# Nanobody design against a Nitrososphaerota response regulator

The target was a response regulator from a Nitrososphaerota archaeon, possibly one domain of it.

Target sequence: MEENGSLKTMIVDDEEDNLSLYKDYLSSKGHQVTSSLTANNIMDEYENTHPDITIIDYKLPGKDGIDAAIELLTKYPSAPILFVTAYDNLNKEILRNHIFENKHIDILLKPVKLIKIETCMFNLVYKDKDSIIPHLRN

Starting nanobody, numbered sequentially rather than by an antibody scheme: QVQLVESGGGLVQSGDSLRLSCTASGRTSDIYIMGWYRQAPGKRRELVADIDTRGSADYADSVKGRFTISRDNTKDTVYLQMNSLKPEDTAVYYCNAAGLPRIRHYWGKGTQVTVSS

Modelled complex:
């Protein structure tokens, strides 16, 4: 079995308390985290940092999370994207939009357990048949 | 994988009712939403109604008040009750199911509904 490794993680959320909480937790697990309060420059930030995964809220000032995801996926169709949001209808909106079909997307509804965020990150990045994370299973 | 099997289509007259059913089998645990789309000849496939695991349903404007979607969690089955049918409802009706992670859509083979005037 291959061990899942450290991930370069970009996080976008307009609430500083959320960013601090997610960053502290994921950094304690060995992940490299960059964060932003907006998605307005998402493509530039993505291309400058080359993240393994982007974690983004839907409700953002300016460019919202769906528009940001569409922008990223138009140029990088395999980019893993994890939505962490309080908007409880996002599942329907994502599942109904054809551009997201067969994309590496998952959605977590706030409030969310921090371990669940990391588990979903690994599932999206390492989702092939042979990747298993033993300590996360116990 | 998920397989979807529709039933209940047919030929009816304007004003009649029909009930469609769709049963999912296979790896159904990832399915979040199930529903019905329809496609008339020369038209795009359009959403008719869907329902999520919480029981929250949505309808196309053209069928509101006439169609009702419901879901039986114990049978992995969704139903579409179609009342006050009109010739404009004539189409192939496709069952759809979709889930996360990795957006995957599953489709039935479709069942014909024909409404004569």
């Amino acid at each position: 079995m291959e061990e899942n490794g450290s991930l370069k993680t970009m996080i976008v959320d307009d609430e500083e308390d959320n960013l601090s909480l997610y960053k502290d937790y994921l950094s304690s697990k060995g992940h490299q985290v960059t964060s932003s309060l907006t998605a307005n420059n998402i493509m530039d930030e993505y291309e400058n940092t080359h993240p393994d995964i982007t974690i983004i809220d839907y409700k953002l000032p300016g460019k919202d999370g769906i528009d940001a995801a569409i922008e990223l996926l138009t140029k990088y169709p395999s980019a893993p994207i994890l939505f962490v949001t309080a908007y409880d209808n996002l599942n329907k909106e994502i599942l109904r939009n054809h551009i997201f079909e067969n994309k590496h997307i998952d959605i977590l509804l706030k409030p969310v357990k921090l371990i669940k965020i990391e588990t979903c990150m690994f599932n999206l990045v390492y989702k092939d048949k042979d990747s298993i994370i033993p300590h996360l299973r116990n | 994988q998920v397989q979807l099997v529709e039933s209940g289509g047919g030929l009816v007259q304007s004003g009649d009712s029909l009930r469609l059913s769709c049963t999912a089998s296979g790896r159904t645990s990832d399915i979040y939403i199930m529903g019905w789309y329809r496609q008339a000849p020369g038209k795009r496939r359009e959403l008719v109604a869907d329902i999520d695991t919480r029981g929250s349903a949505d309808y196309a404007d053209s069928v509101k008040g006439r169609f009702t979607i419901s879901r039986d969690n114990t049978k992995d089955t969704v139903y579409l009750q179609m009342n006050s049918l009109k010739p404009e409802d004539t189409a192939v009706y496709y069952c759809n199911a979709a889930g996360l992670p990795r957006i995957r859509h599953y489709w039935g083979k479709g069942t014909q509904v024909t409404v004569s005037s």

All structures and binding outcomes here were computed predictions, with no experiment behind them.

## Step 1: H to V at position 105

With H to V at position 105, in CDR3, the predicted interaction kept about its starting strength. Valine still touched target E101 but lost histidine's hydrogen bond to the target's L95 backbone. Binder R102 gained bonds to the backbone of target N123 and L124, perhaps compensating. The starting design remained the incumbent, the best so far.

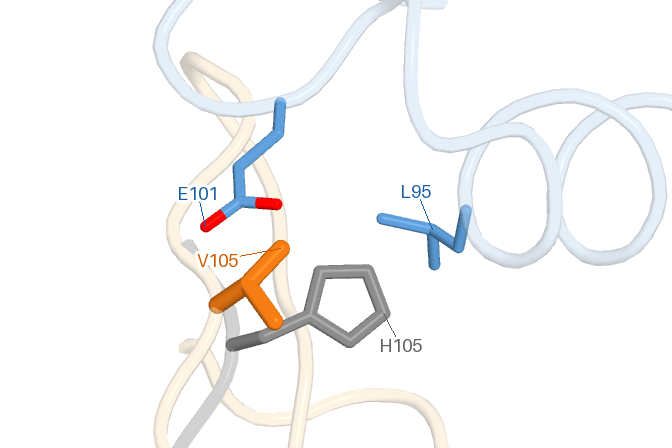
H to V at position 105 near target L95 and E101, with the old side chain gray, the new orange and target residues blue. These views use one predicted model apiece and draw its polar contacts as dashes; only those that persist from model to model count as bonds in the text.

## Step 2: I to A at position 103

As a result of I to A at position 103, in CDR3, predicted affinity rose greatly. Isoleucine had lain against target I94, L95, F100, E101 and I105; alanine touched only F100 among these and kept the backbone bond to target N102. Neighboring binder R102 gained backbone bonds with target N102 and K103, suggesting that less bulk let the main chains pair more closely. This variant became the incumbent.

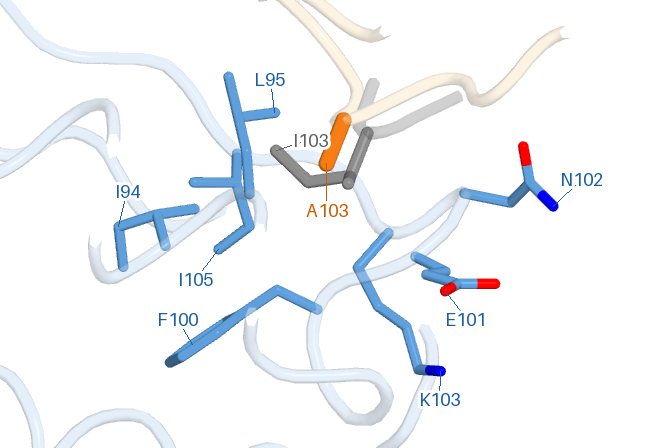
I to A at position 103, with target L95, F100, N102 and K103.

## Step 3: H to K at position 105

With H to K at position 105 in place, the binder was predicted to bind worse than the incumbent. Lysine preserved both the bond to target L95's backbone and the contact with target E101, so the contacts did not explain the decline. Histidine stayed.

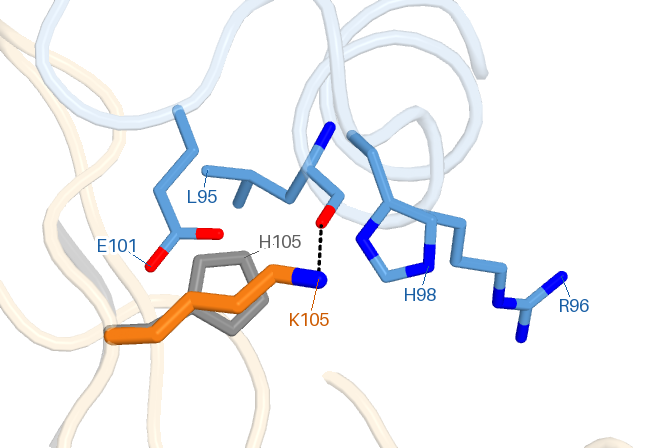
H to K at position 105, with target L95 and E101.

## Step 4: I to Y at position 33

Judged against the incumbent, I to Y at position 33, in CDR1, greatly diminished modelled binding. Isoleucine had met target K92 and L95, whereas tyrosine met only L95. Hydrogen bonds from binder R54 to target N89 and binder S56 to target K92 also disappeared, as though the larger ring had disturbed CDR2. The replacement was dropped.

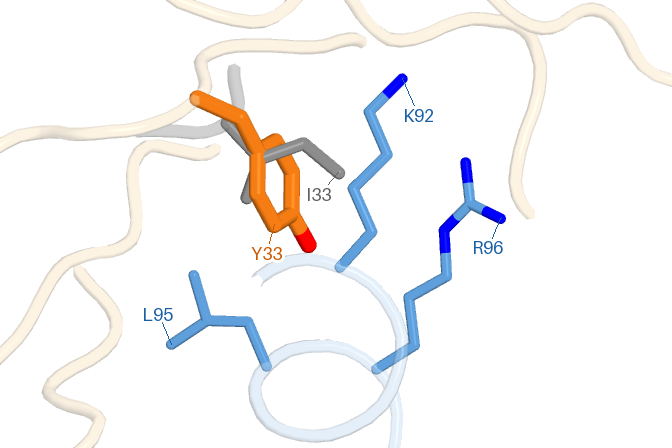
I to Y at position 33, with target K92, L95 and R96.

## Step 5: A to L at position 98

For predicted binding, A to L at position 98, in CDR3, was very harmful. Alanine had rested against target L95, on a helix, and the leucine variant could not be placed confidently. Crowding was a possible cause, and alanine stayed.

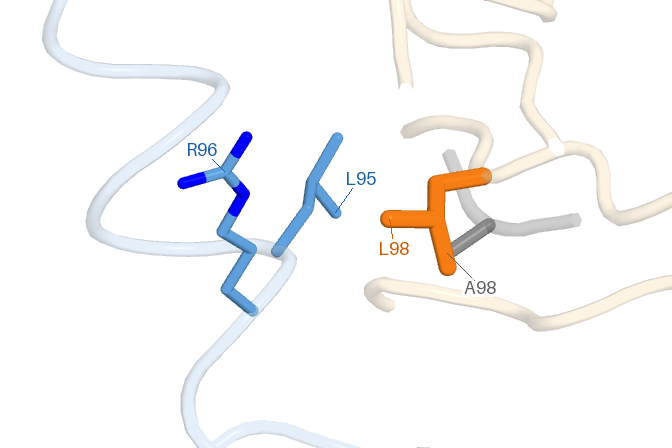
A to L at position 98, with target L95 and R96.

## Step 6: P to L at position 101

The variant with P to L at position 101, in CDR3, roughly matched the incumbent's predicted strength. Either residue touched target D106. Elsewhere, gains and losses may have cancelled: binder Y32 gained hydrogen bonds, binder R54 and S56 lost them, and a salt bridge with target K92 passed from binder D52 to D50. Proline stayed.

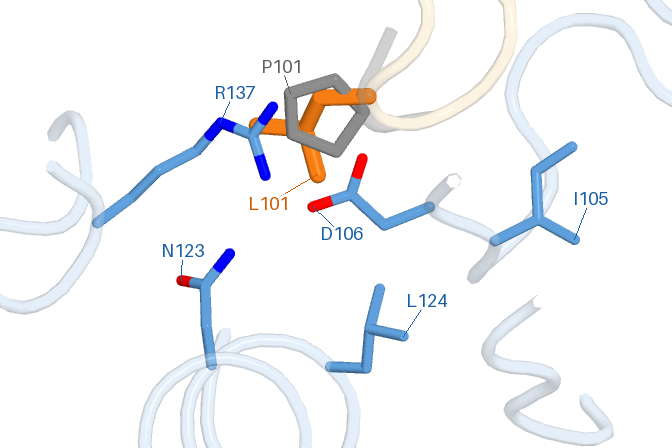
P to L at position 101, with target I105 and D106.

## Step 7: D to F at position 52 and G to K at position 99

After D to F at position 52, in CDR2, and G to K at position 99, in CDR3, computed affinity fell sharply. Phenylalanine touched target N91 and K92 but could not reproduce aspartate's salt bridge with K92. Position 99 only grazed target L95 either way. Binder R54 lost its polar links to target D88 and N89, and binder L100 lost contact with target I105. Disrupted charge pairing was a plausible cause, though neither replacement was tested alone. Both were dropped.

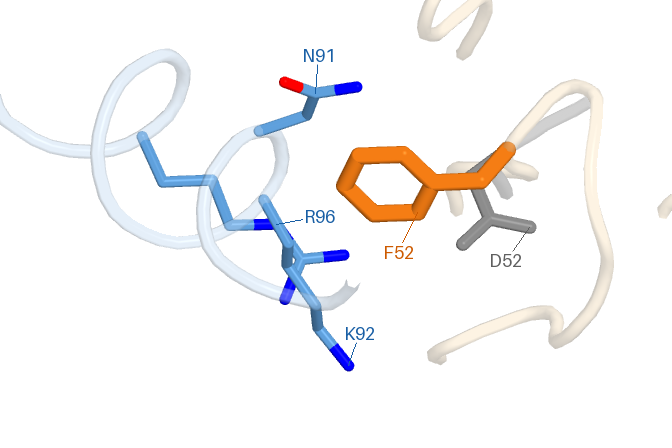
D to F at position 52, with target N91, K92 and R96.

## Step 8: I to A at position 33

With I to A at position 33, the binder was expected to bind worse. Alanine made no lasting target contact, apparently being too short to reach K92 and L95. Binder D50 gained a salt bridge with target K92, while binder S56 lost a hydrogen bond to it. The incumbent stood.

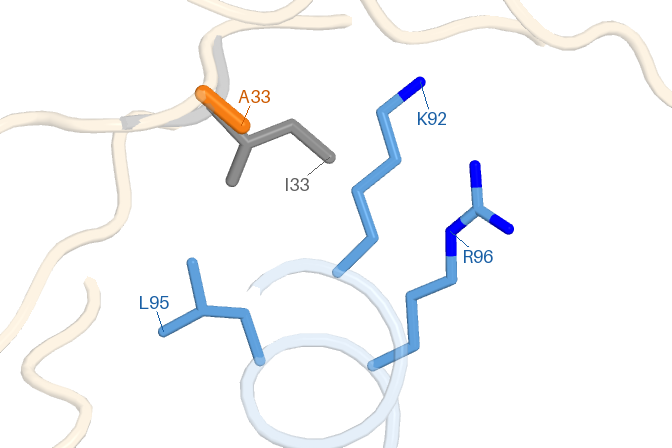
I to A at position 33, with target K92 and L95.

## Step 9: A to L at position 103

Compared with the incumbent, A to L at position 103 gave much weaker predicted binding. Alanine had touched target F100 and bonded to target N102's backbone; leucine yielded no reliable binding arrangement. Together with the isoleucine result, this suggested little room for bulk. Alanine stayed.

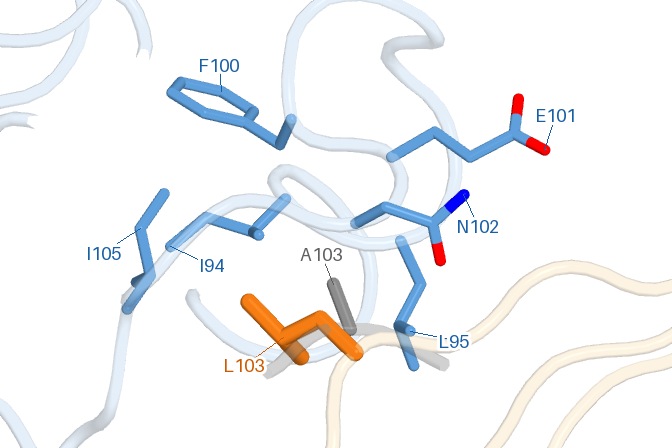
A to L at position 103, with target F100 and N102.

## Step 10: S to V at position 56

For modelled binding, S to V at position 56, in CDR2, made little difference. The backbone hydrogen bond to target K92 survived, while the bond from serine's hydroxyl was lost and so appeared dispensable. The incumbent kept serine.

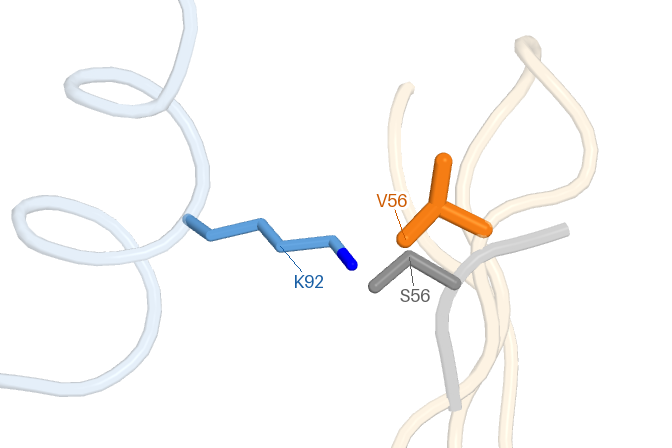
S to V at position 56, with target K92.

## Step 11: I to L at position 33

With I to L at position 33, the predicted interaction gained strength over the incumbent. Both isomers lay against target K92 and L95, so the contacts alone did not explain the gain. Leucine's different branching may have better fitted the nonpolar surface formed by the lysine's stem and L95. The replacement joined A103 in the new incumbent.

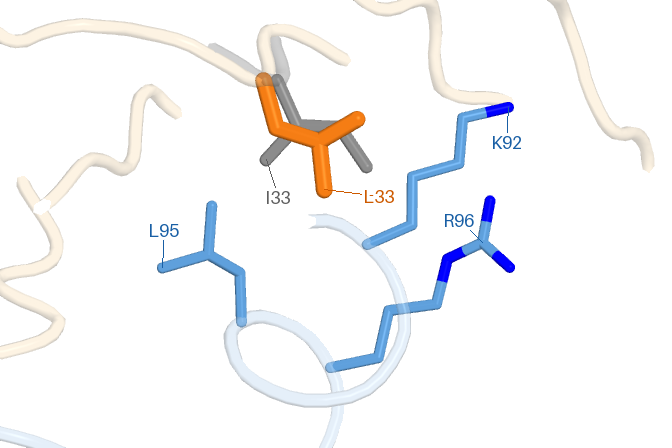
I to L at position 33, with target K92, L95 and R96.

## Step 12: A to L at position 103

When A to L at position 103 was tried alongside binder L33, much predicted affinity was lost. Alanine's contacts with target F100 and N102 again gave way to an uncertain placement, reinforcing the inference of a tight space. The incumbent stood.

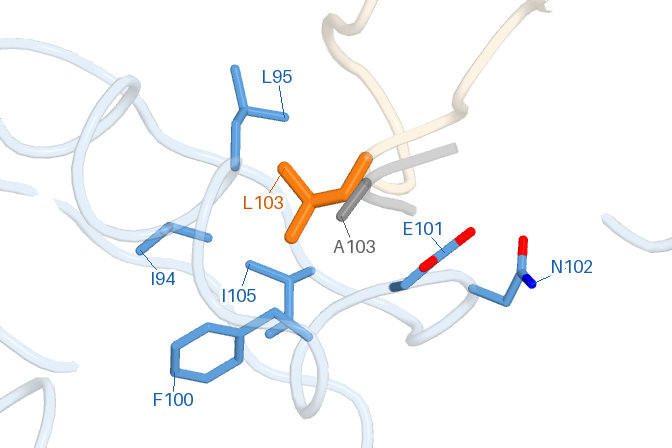
A to L at position 103, with target I94, F100, N102 and I105.

## Step 13: R to A at position 104

Carrying R to A at position 104, in CDR3, the binder was predicted to bind worse. Arginine had only brushed target N102, D128, K129 and D130, and alanine brushed N102 alone. Longer-range attraction to the aspartates might have mattered, although such faint contacts could not establish that. Arginine stayed.

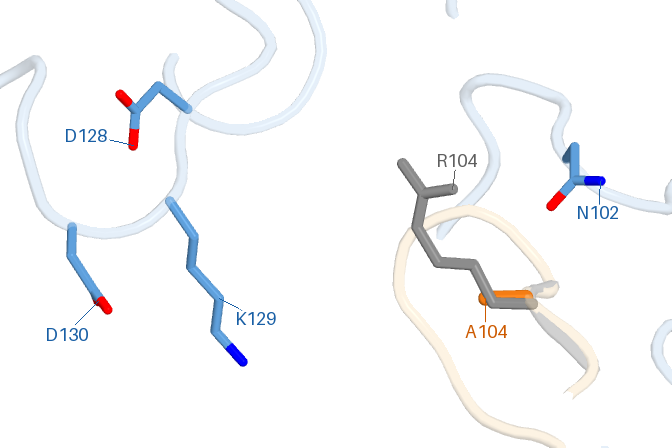
R to A at position 104, with target N102, D128, K129 and D130.

## Step 14: D to Q at positions 30 and 52

Against the incumbent, D to Q at position 30, in CDR1, together with D to Q at position 52, diminished computed binding. Position 30 had no persistent target contact either way. Neutral Q52 still touched target K92 but lost the salt bridge. Binder Y32 also lost contact with target N91 and L95, and binder L33 with target K92. The charge at position 52 was again implicated without being isolated. Neither replacement was kept.

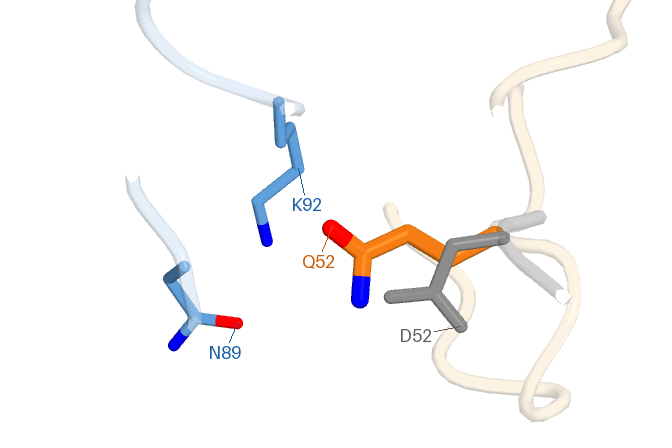
D to Q at position 52, with target N89 and K92.

## Step 15: Y to K at position 32 and R to F at position 102

For predicted binding, Y to K at position 32, in CDR1, combined with R to F at position 102, in CDR3, was beneficial. Lysine only skimmed target N91 and L95, where tyrosine had rested. Phenylalanine kept the backbone bonds with target N102, K103 and I105. It lost arginine's hydrogen bond to target H104 but still lay against that residue, and added target L124, D128 and I132. This broader, largely nonpolar contact may have helped, but neither replacement could be credited alone. Both entered the incumbent.

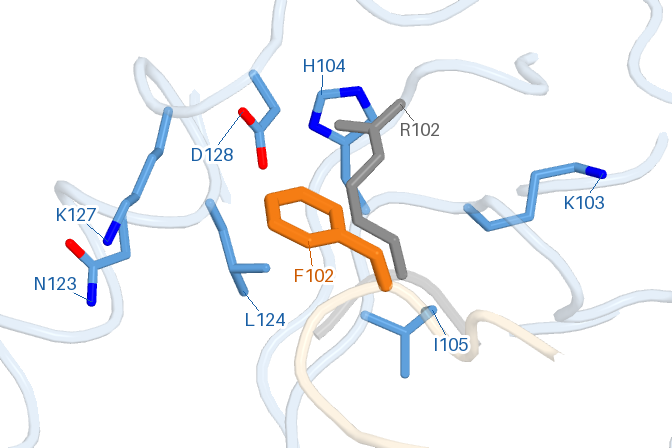
R to F at position 102, with target H104, L124 and D128.

## Step 16: A to T at position 98

With A to T at position 98, the modelled interaction lost much strength against the incumbent. Threonine still touched target L95, and binder A103 gained contact with target I105, so the contacts left the loss unexplained. As with leucine, a larger side chain may have fitted poorly. Alanine stayed.

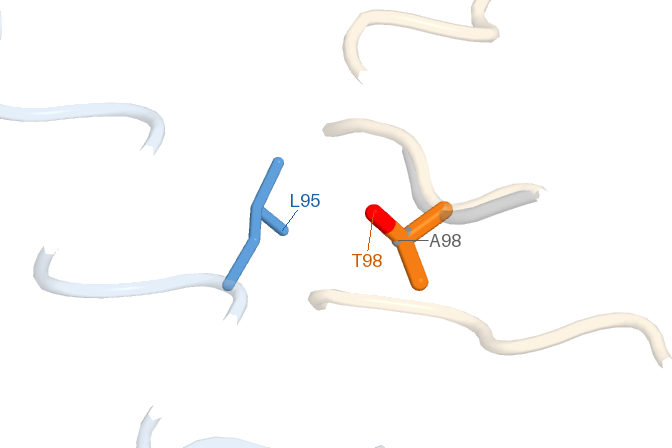
A to T at position 98, with target L95.

## The final design

The best design came from step 15 and was predicted to bind far better than the start, with a confidently modelled interface. It carried Y to K at position 32, I to L at position 33, R to F at position 102 and I to A at position 103.

Final sequence: QVQLVESGGGLVQSGDSLRLSCTASGRTSDIKLMGWYRQAPGKRRELVADIDTRGSADYADSVKGRFTISRDNTKDTVYLQMNSLKPEDTAVYYCNAAGLPFARHYWGKGTQVTVSS

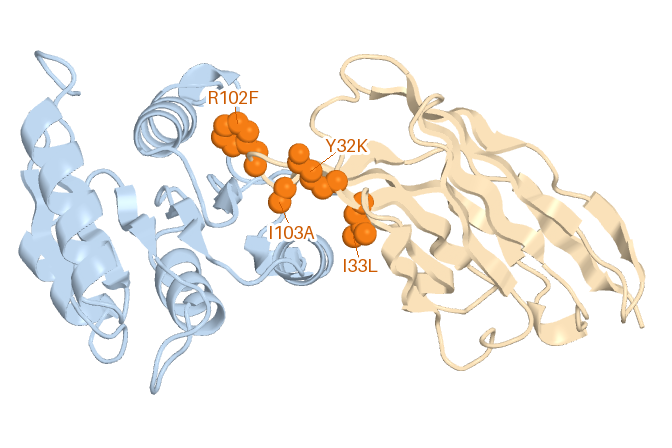
The final complex, with the target pale blue, the binder pale orange and side chains differing from the start as orange spheres.

## What this target wanted

The predictions favored charged CDR2 residues around the target's K92 helix. Binder D50 paired with target R96, binder D58 with target K92 and R96, and binder R54 with target D88. Aspartate also looked safest at binder position 52, though it was replaced only in pairs.

Around target L95, they favored closely fitted nonpolar binder residues: leucine at 33, alanine at 98 and the unvaried L100.

Along target N102 to I105, they favored backbone pairing with CDR3 and a small residue at binder position 103. Binder F102 was supported only together with K32. Arginine outperformed alanine at binder position 104, while binder V56, L101 and V105 were tolerated without gain.

The predictions argued most strongly against enlarging the binder's alanines at 98 and 103, tyrosine at 33, and F52 combined with K99. Alanine at 33, lysine at 105 and the paired glutamines at 30 and 52 were also disfavored.